# Reading the interface between a minibinder and a radical SAM domain protein

The target is a radical SAM domain protein from Micrococcales, possibly a single domain of it: MTSSSSTPAGVQVIVQAADGRVLLQLRDDKPEIPYPNTWCIPGGMREDGESPLDCAVRELEEEMGLRVPPSRLRLVEARTRSYGHETTYAVELDVDPATIDLTEGQAVALFTAVEIAGMSLGYEDDDVLAAFFARG

The starting design is a minibinder of 82 residues: SLPYDKMRSLYASHRRALRRRGAELSEEEVGERFFRMLARAGMLTPEEADEIVRRLREDPEGLDALLDEVFERKAAERAAAQ

The two are predicted to dock like this:
């Protein structure tokens, strides 16, 4: 991924099923990546000239084969975290994790808010999801 | 029931990811990787994973039953901690 920004910029997409569970991705167990072998919100880095929204749509399709129109994504937050700037979107979409063709990561699964409260997530995602569930 | 769906879905996702990367693994080997992955991710203790993998090696046809057993146990543990 190529970036022309002086500040690295990433995007995340909270994919939430109708029953309230959210999709998380287990990162590869590689020592050279951040947060190896850790559950996180799906996402990726913006390419040169790419808006955060376009990036979110692209990453869902490229990493998971999920084709989601930009109009279905709603902005949750955009702020600088300890590791860089992150824009987080949400979409309500029923997915079957067993059918997703991951191009990166070890697995995906749907988790309830209660399950997530007992987990340690990457990228400060547990803070993001706690706020997300609190708003309903 | 709810417990088997979640564990089976997670297993299927991991299996699909391994197959996409060109893995020529037997179903038993996929199962072993799955349970070890769960241990590394903190969803099983190392001792639990070692026991389950030993049982799988002794009875490879028992993978489906092991998946259900592990999920039911962990779901019960989380419910009891509420």

The site combines exposed backbone between target Leu102 and Leu110, acidic side chains at Asp28, Asp29, Asp101 and Glu115, and nonpolar surface at Leu26, Trp39 and Ala98. The binder's first helix runs along the exposed backbone, while its second reaches target Leu26, Asp29 and Asn37.

All structures and outcomes here are computed, not measured, with each effect judged by comparing predicted interfaces. Every variant is made from the working design, the best one so far, and compared with it.

## R20Y+R21H

In helix 1, binder Arg20 hydrogen-bonds to the backbone of target Leu102 and rests against Thr103. Binder Arg21 forms a salt bridge with target Asp28 and a hydrogen bond to the Gly105 backbone. Can tyrosine and histidine do the same work?

Result: The pair is predicted to impair binding severely, and the binder cannot be placed with confidence. The rings probably lack arginine's flexible reach and charge, though the effect cannot be assigned to either change alone.

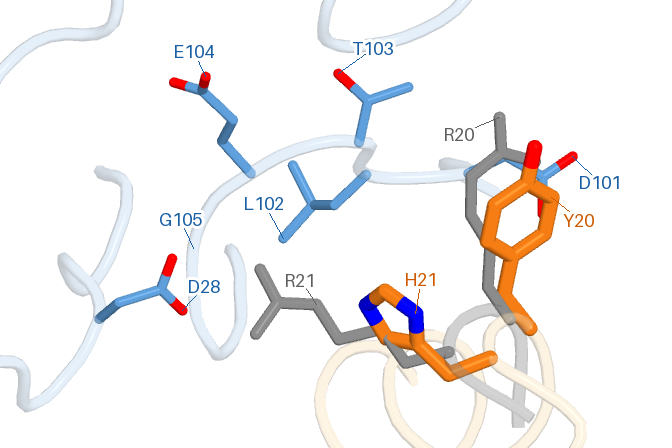
R20Y+R21H laid onto the earlier pose near target Asp28, Leu102, Thr103 and Gly105, with old side chains gray, new ones orange and target residues blue. In every panel, a dashed line is a polar contact in that particular model; the text goes by what most predictions agree on, which may be fewer bonds.

## A12V

Binder Ala12, also in helix 1, sits against target Ala98. What happens when its methyl group grows into a valine side chain?

Result: The variant is expected to be a weaker binder. Val12 meets the same alanine and finds no new partner, so its branched shape, less suited to a helix, may be a cost without a return.

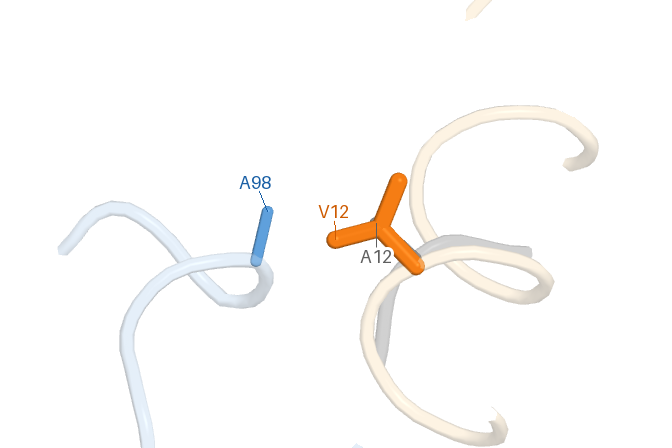
A12V beside target Ala98.

## R40H

From helix 2, binder Arg40 makes a salt bridge to target Asp29, and its backbone hydrogen-bonds to target Asn37. How does histidine fare here?

Result: The calculation strongly disfavors it, and no reliable binding arrangement emerges. Histidine is short and mostly uncharged at neutral pH, which would make the salt bridge hard to keep.

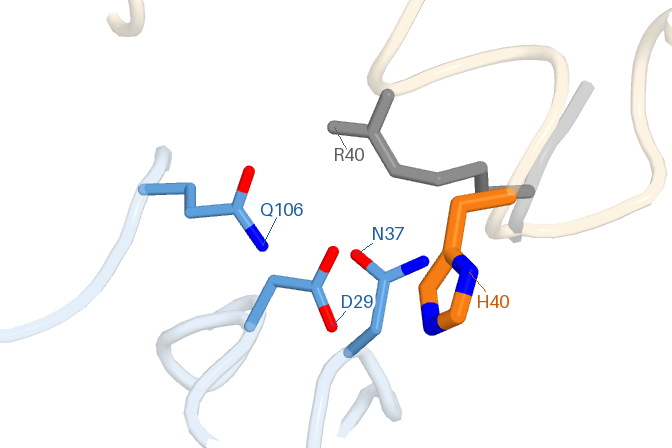
R40H with target Asp29, Asn37 and Gln106.

## S13L

Binder Ser13, in helix 1, touches target Ala107 and hydrogen-bonds to the backbone of Val108. What comes of trading its hydroxyl for the larger nonpolar surface of leucine?

Result: The predicted effect is large and negative, leaving the binder's position uncertain. Leucine's side chain cannot make the hydrogen bond, and it likely needs more room than the target strand allows.

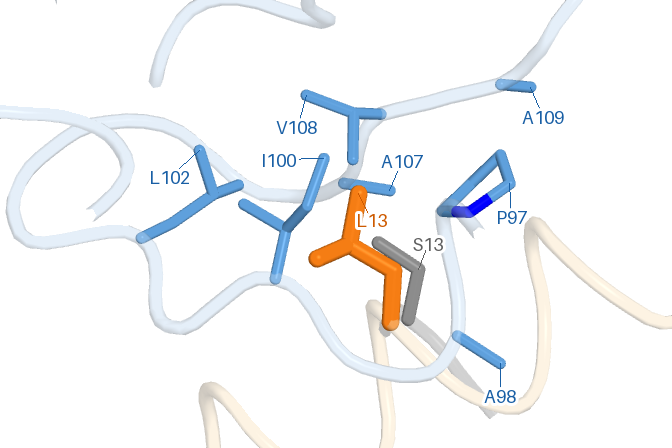
S13L superimposed on the earlier pose, near target Ala107, Val108 and Ala109.

## R20E

Consider binder Arg20 on its own, with its hydrogen bond to the target Leu102 backbone and its contact with Thr103. What does reversing its charge do?

Result: Glutamate is predicted to destabilize the complex greatly, and no trustworthy placement is found. A carboxylate cannot donate a hydrogen bond to a backbone carbonyl, and nearby target Asp101 may repel it.

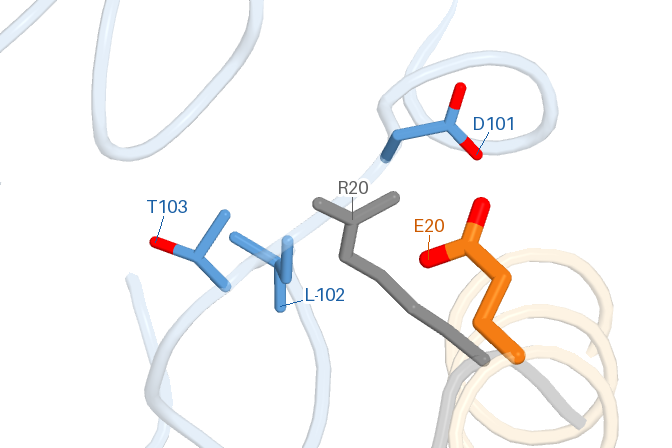
R20E laid onto the earlier pose beside target Asp101, Leu102 and Thr103.

## M43R

Binder Met43 lies in the loop after helix 2, against target Trp39. Both methionine and arginine can interact with an aromatic ring, so does this site have a preference?

Result: Predicted binding is essentially unchanged, and the starting sequence remains the working design. Arg43 has no lasting target contact, and binder Met37 loses target Gln106. Meanwhile, binder Lys6 and Arg40 gain packing against target Phe111 and Asp29, respectively, which may offset the losses.

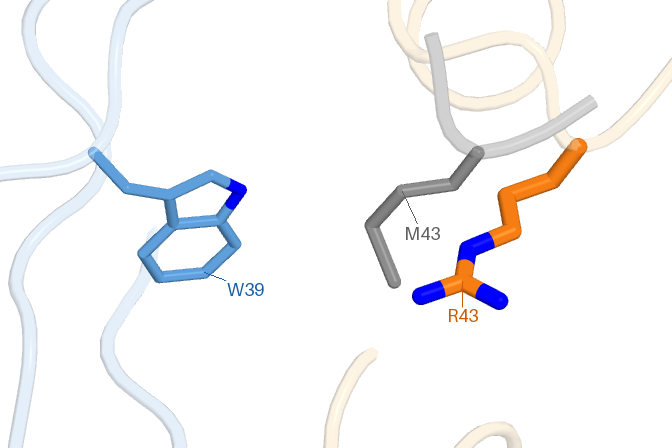
M43R next to target Trp39.

## A17L

In helix 1, binder Ala17 only grazes target Gly105 and Gln106. How does the interface respond to a leucine there?

Result: A much weaker binder is expected, with no dependable fit to the target. Leucine probably crowds the target backbone. A light contact need not mean that there is space to fill.

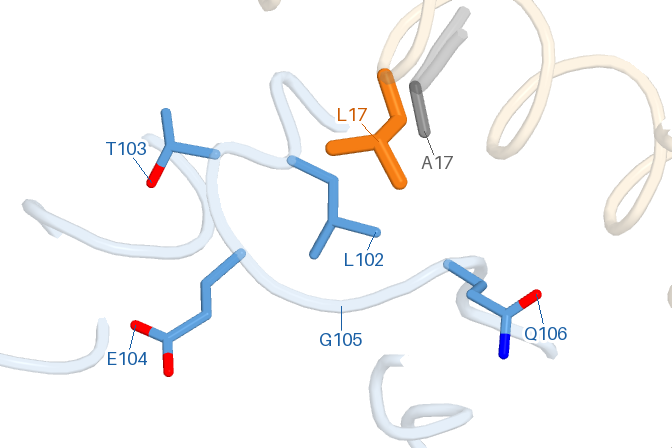
A17L facing the target stretch from Leu102 to Gln106.

## F71Y

Binder Phe71 belongs to helix 4 and makes no persistent contact with the target. Does adding a hydroxyl to its ring matter?

Result: The change is predicted to improve binding greatly, and it enters the working design. Tyr71 makes no persistent contact either, but binder Tyr4 now lies against the target's Arg21 and Pro97 and hydrogen-bonds to its Leu110 backbone. The effect appears indirect, perhaps a shift in the binder's own packing that repositions its N-terminus. The contacts do not reveal how.

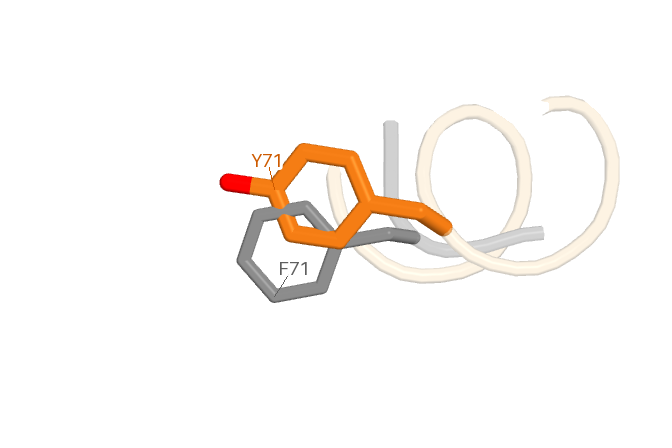
F71Y, with no target residue close enough to be drawn.

## R21T

Binder Arg21 reaches both target Asp28 and the Gly105 backbone. What follows when it becomes threonine, a small hydrogen-bond donor?

Result: Threonine is heavily disfavored by the calculation. It holds neither contact, and binder Arg16 also loses a hydrogen bond to the target Ala98 backbone and its packing against Asp101. The long, charged side chain at position 21 may therefore help seat the neighbouring part of the helix.

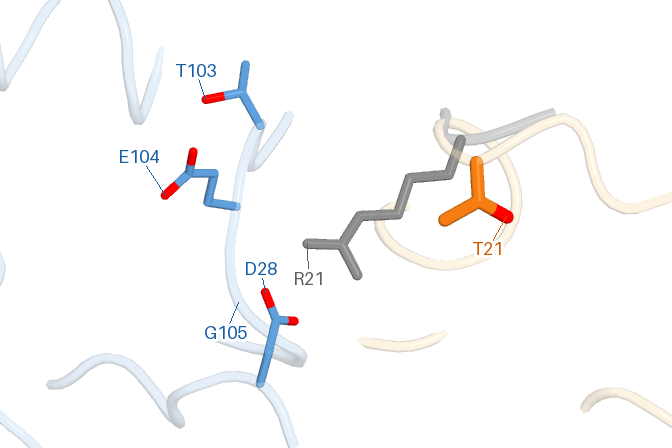
R21T near target Asp28 and Gly105.

## Y4E+H14A

Binder Tyr4, in the N-terminal loop, touches the target's Arg21, Pro97 and Leu110 and hydrogen-bonds to the Leu110 backbone. Binder His14, in helix 1, hydrogen-bonds to the backbone of target Gln106. What do glutamate at 4 and alanine at 14 do together?

Result: The predicted effect is positive, and both changes join F71Y in the working design. Glu4 has no stable target partner, and Ala14 just brushes target Gln106 and Ala107. Binder Arg40 exchanges its backbone hydrogen bond to target Asn37 for packing against that residue.

These contacts do not explain the gain. Alanine may steady the helix, or glutamate may suit its positively polarized N-terminal end, but neither change is tested separately.

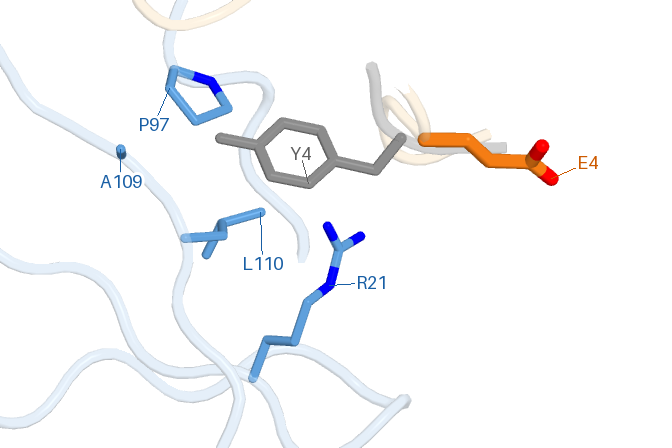
Y4E near target Arg21, Pro97 and Leu110.

## A12S

Binder Ala12 still rests on target Ala98. Serine is close to alanine in size but polar, so how does it compare?

Result: Serine is predicted to impair binding, although the contact with Ala98 survives. Since valine also falls short, the likely preference is for a residue that is at once small, nonpolar and comfortable in a helix.

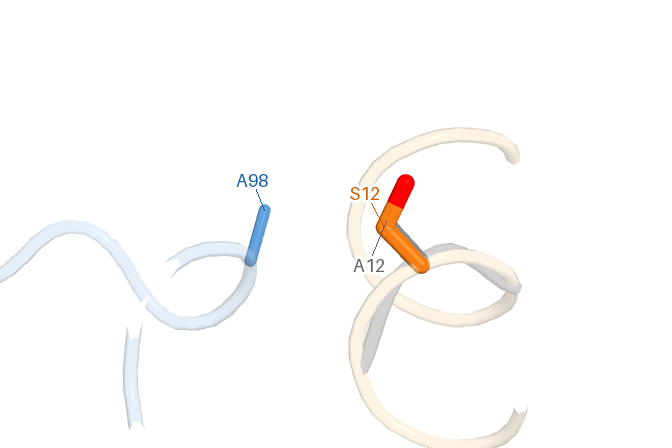
A12S beside target Ala98.

## R40K

In the working design, binder Arg40 lies against target Asp29 and Asn37, forming a salt bridge with the first and a hydrogen bond with the second. What difference does lysine make?

Result: The calculation finds little to choose between them, and Arg40 stays. Lys40 keeps the salt bridge and the packing against Asn37, without the hydrogen bond. Set beside the histidine variant, this suggests that a positive charge on a long side chain is the main requirement.

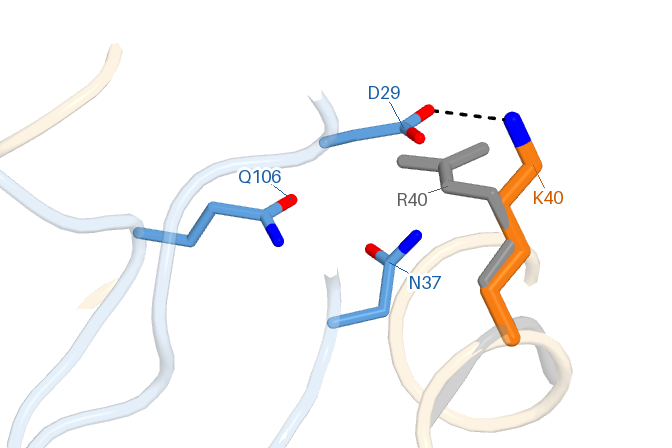
R40K with target Asp29, Asn37 and Gln106.

## R21N

Asparagine offers a neutral amide that can donate hydrogen bonds. Can it stand in for binder Arg21 at target Asp28 and the Gly105 backbone?

Result: The change is predicted to destabilize the complex sharply, and the binder has no well-defined place on the target. Like threonine, asparagine probably lacks both the length and the charge to serve these partners.

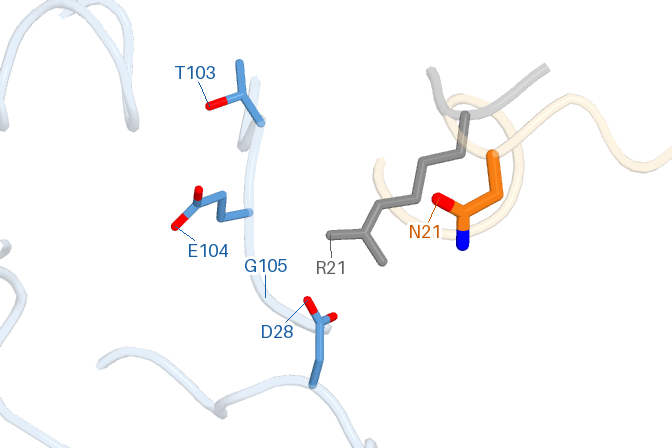
R21N near target Asp28 and Gly105.

## A41G

Binder Ala41, in helix 2, sits against target Leu26. How much does removing one methyl group matter, and in which direction?

Result: The glycine variant is expected to bind more weakly. Gly41 loses Leu26 and only skims target Asn37. Binder Met43 comes away from target Trp39, and binder Arg40 swaps its packing against Asn37 for a backbone hydrogen bond. Lost nonpolar surface and a looser helix could both contribute.

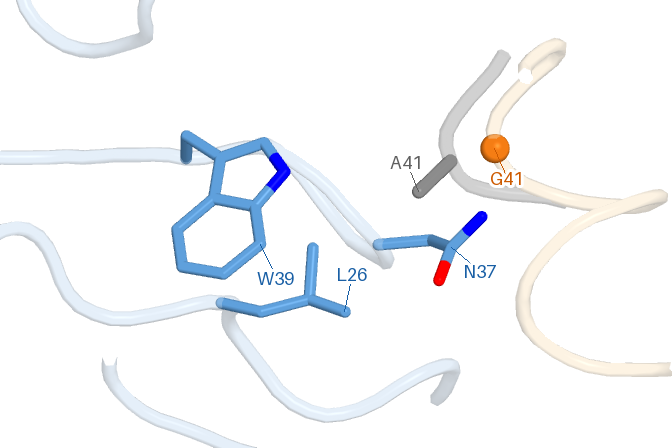
A41G among target Leu26, Asn37 and Trp39.

## K6L

Early in helix 1, binder Lys6 forms a salt bridge with target Glu115 and a hydrogen bond to the Leu110 backbone. What happens with a nonpolar leucine in its place?

Result: Leucine is predicted to stabilize the complex, and the working design takes it on. Leu6 settles against target Phe111, binder Leu10 gains target Ala109, and binder Arg78, from helix 4, now touches Glu115 and supplies the salt bridge. Binder Arg16 gives up its hydrogen bond to the target Ala98 backbone, and binder Arg20 its contact with target Thr103. The gain plausibly comes from covering more nonpolar surface while Glu115 still has a partner.

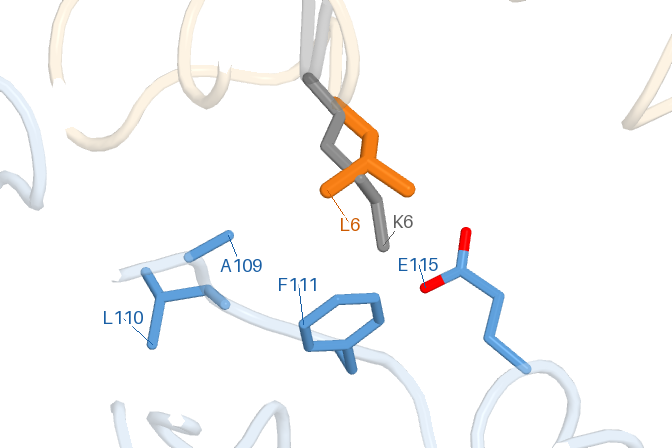
K6L near target Ala109, Leu110, Phe111 and Glu115.

## R20L+M43F

Binder Arg20 now lies against target Asp101 and hydrogen-bonds to the Leu102 backbone, while binder Met43 touches target Trp39 and Phe111. How do leucine at 20 and phenylalanine at 43 suit these surroundings?

Result: Together they are predicted to impair binding greatly, so neither is kept. Leu20 touches target Asp101 and Thr103 but makes no hydrogen bond, Phe43 retains only Trp39, and binder Arg78 loses its salt bridge to target Glu115. Blaming the loss of Arg20 would fit the other variants at that position, but Phe43 may share the responsibility.

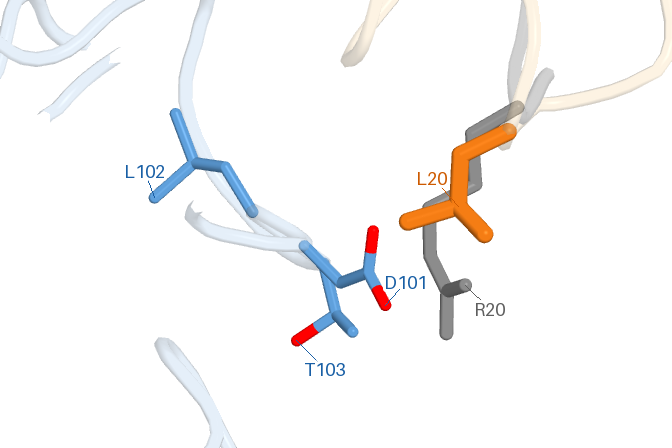
R20L beside target Asp101, Leu102 and Thr103.

## Y4E+K6L+H14A+F71Y

The best design overall carries these four changes and is expected to be a much stronger binder than the starting design.

Its sequence is: SLPEDLMRSLYASARRALRRRGAELSEEEVGERFFRMLARAGMLTPEEADEIVRRLREDPEGLDALLDEVYERKAAERAAAQ

Its interface is predicted with confidence. Alongside the helical contacts, binder Leu2 lies against target Asp94, Val95 and Leu110, while binder Pro3 touches target Pro97 and makes a backbone hydrogen bond to the target's Arg21.

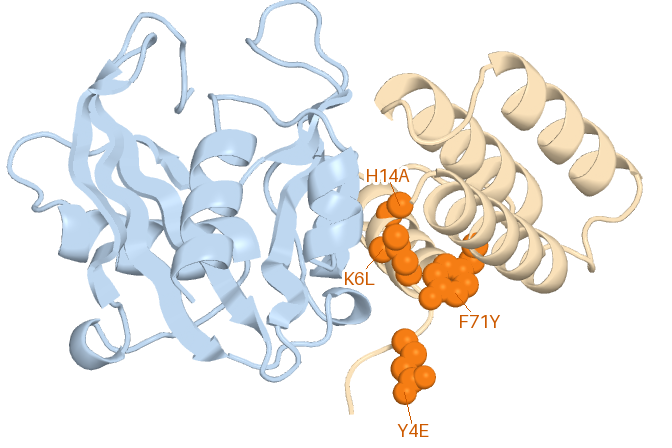
The whole final complex, with the target pale blue, the binder pale orange and the side chains of Y4E+K6L+H14A+F71Y as orange spheres.

## What does this target want from a binder?

The predictions favor long, positive side chains facing the target's acidic loops. Binder Arg21 serves target Asp28 and the Gly105 backbone, binder Arg20 serves the Leu102 backbone, and either arginine or lysine at binder position 40 pairs with Asp29. Binder Arg16 and Arg78 also form salt bridges, though no variant tests them.

Where the helices approach the target closely, the calculation prefers the binder's small residues: Ala12, Ser13 with its hydrogen bond to target Val108, Ala17 and Ala41. Over the nonpolar surface it favors leucine at binder position 6, against target Phe111, with binder Leu10 and Met43 covering target Trp39. Position 43 also tolerates arginine. Binder Tyr71 and the Glu4 and Ala14 pair are favored too, apparently for indirect reasons.

The predictions argue against shortening or neutralizing binder Arg21, reversing the charge at 20, or putting histidine at 40. They also advise avoiding leucine's bulk at 13 and 17, valine or serine at 12, and glycine at 41.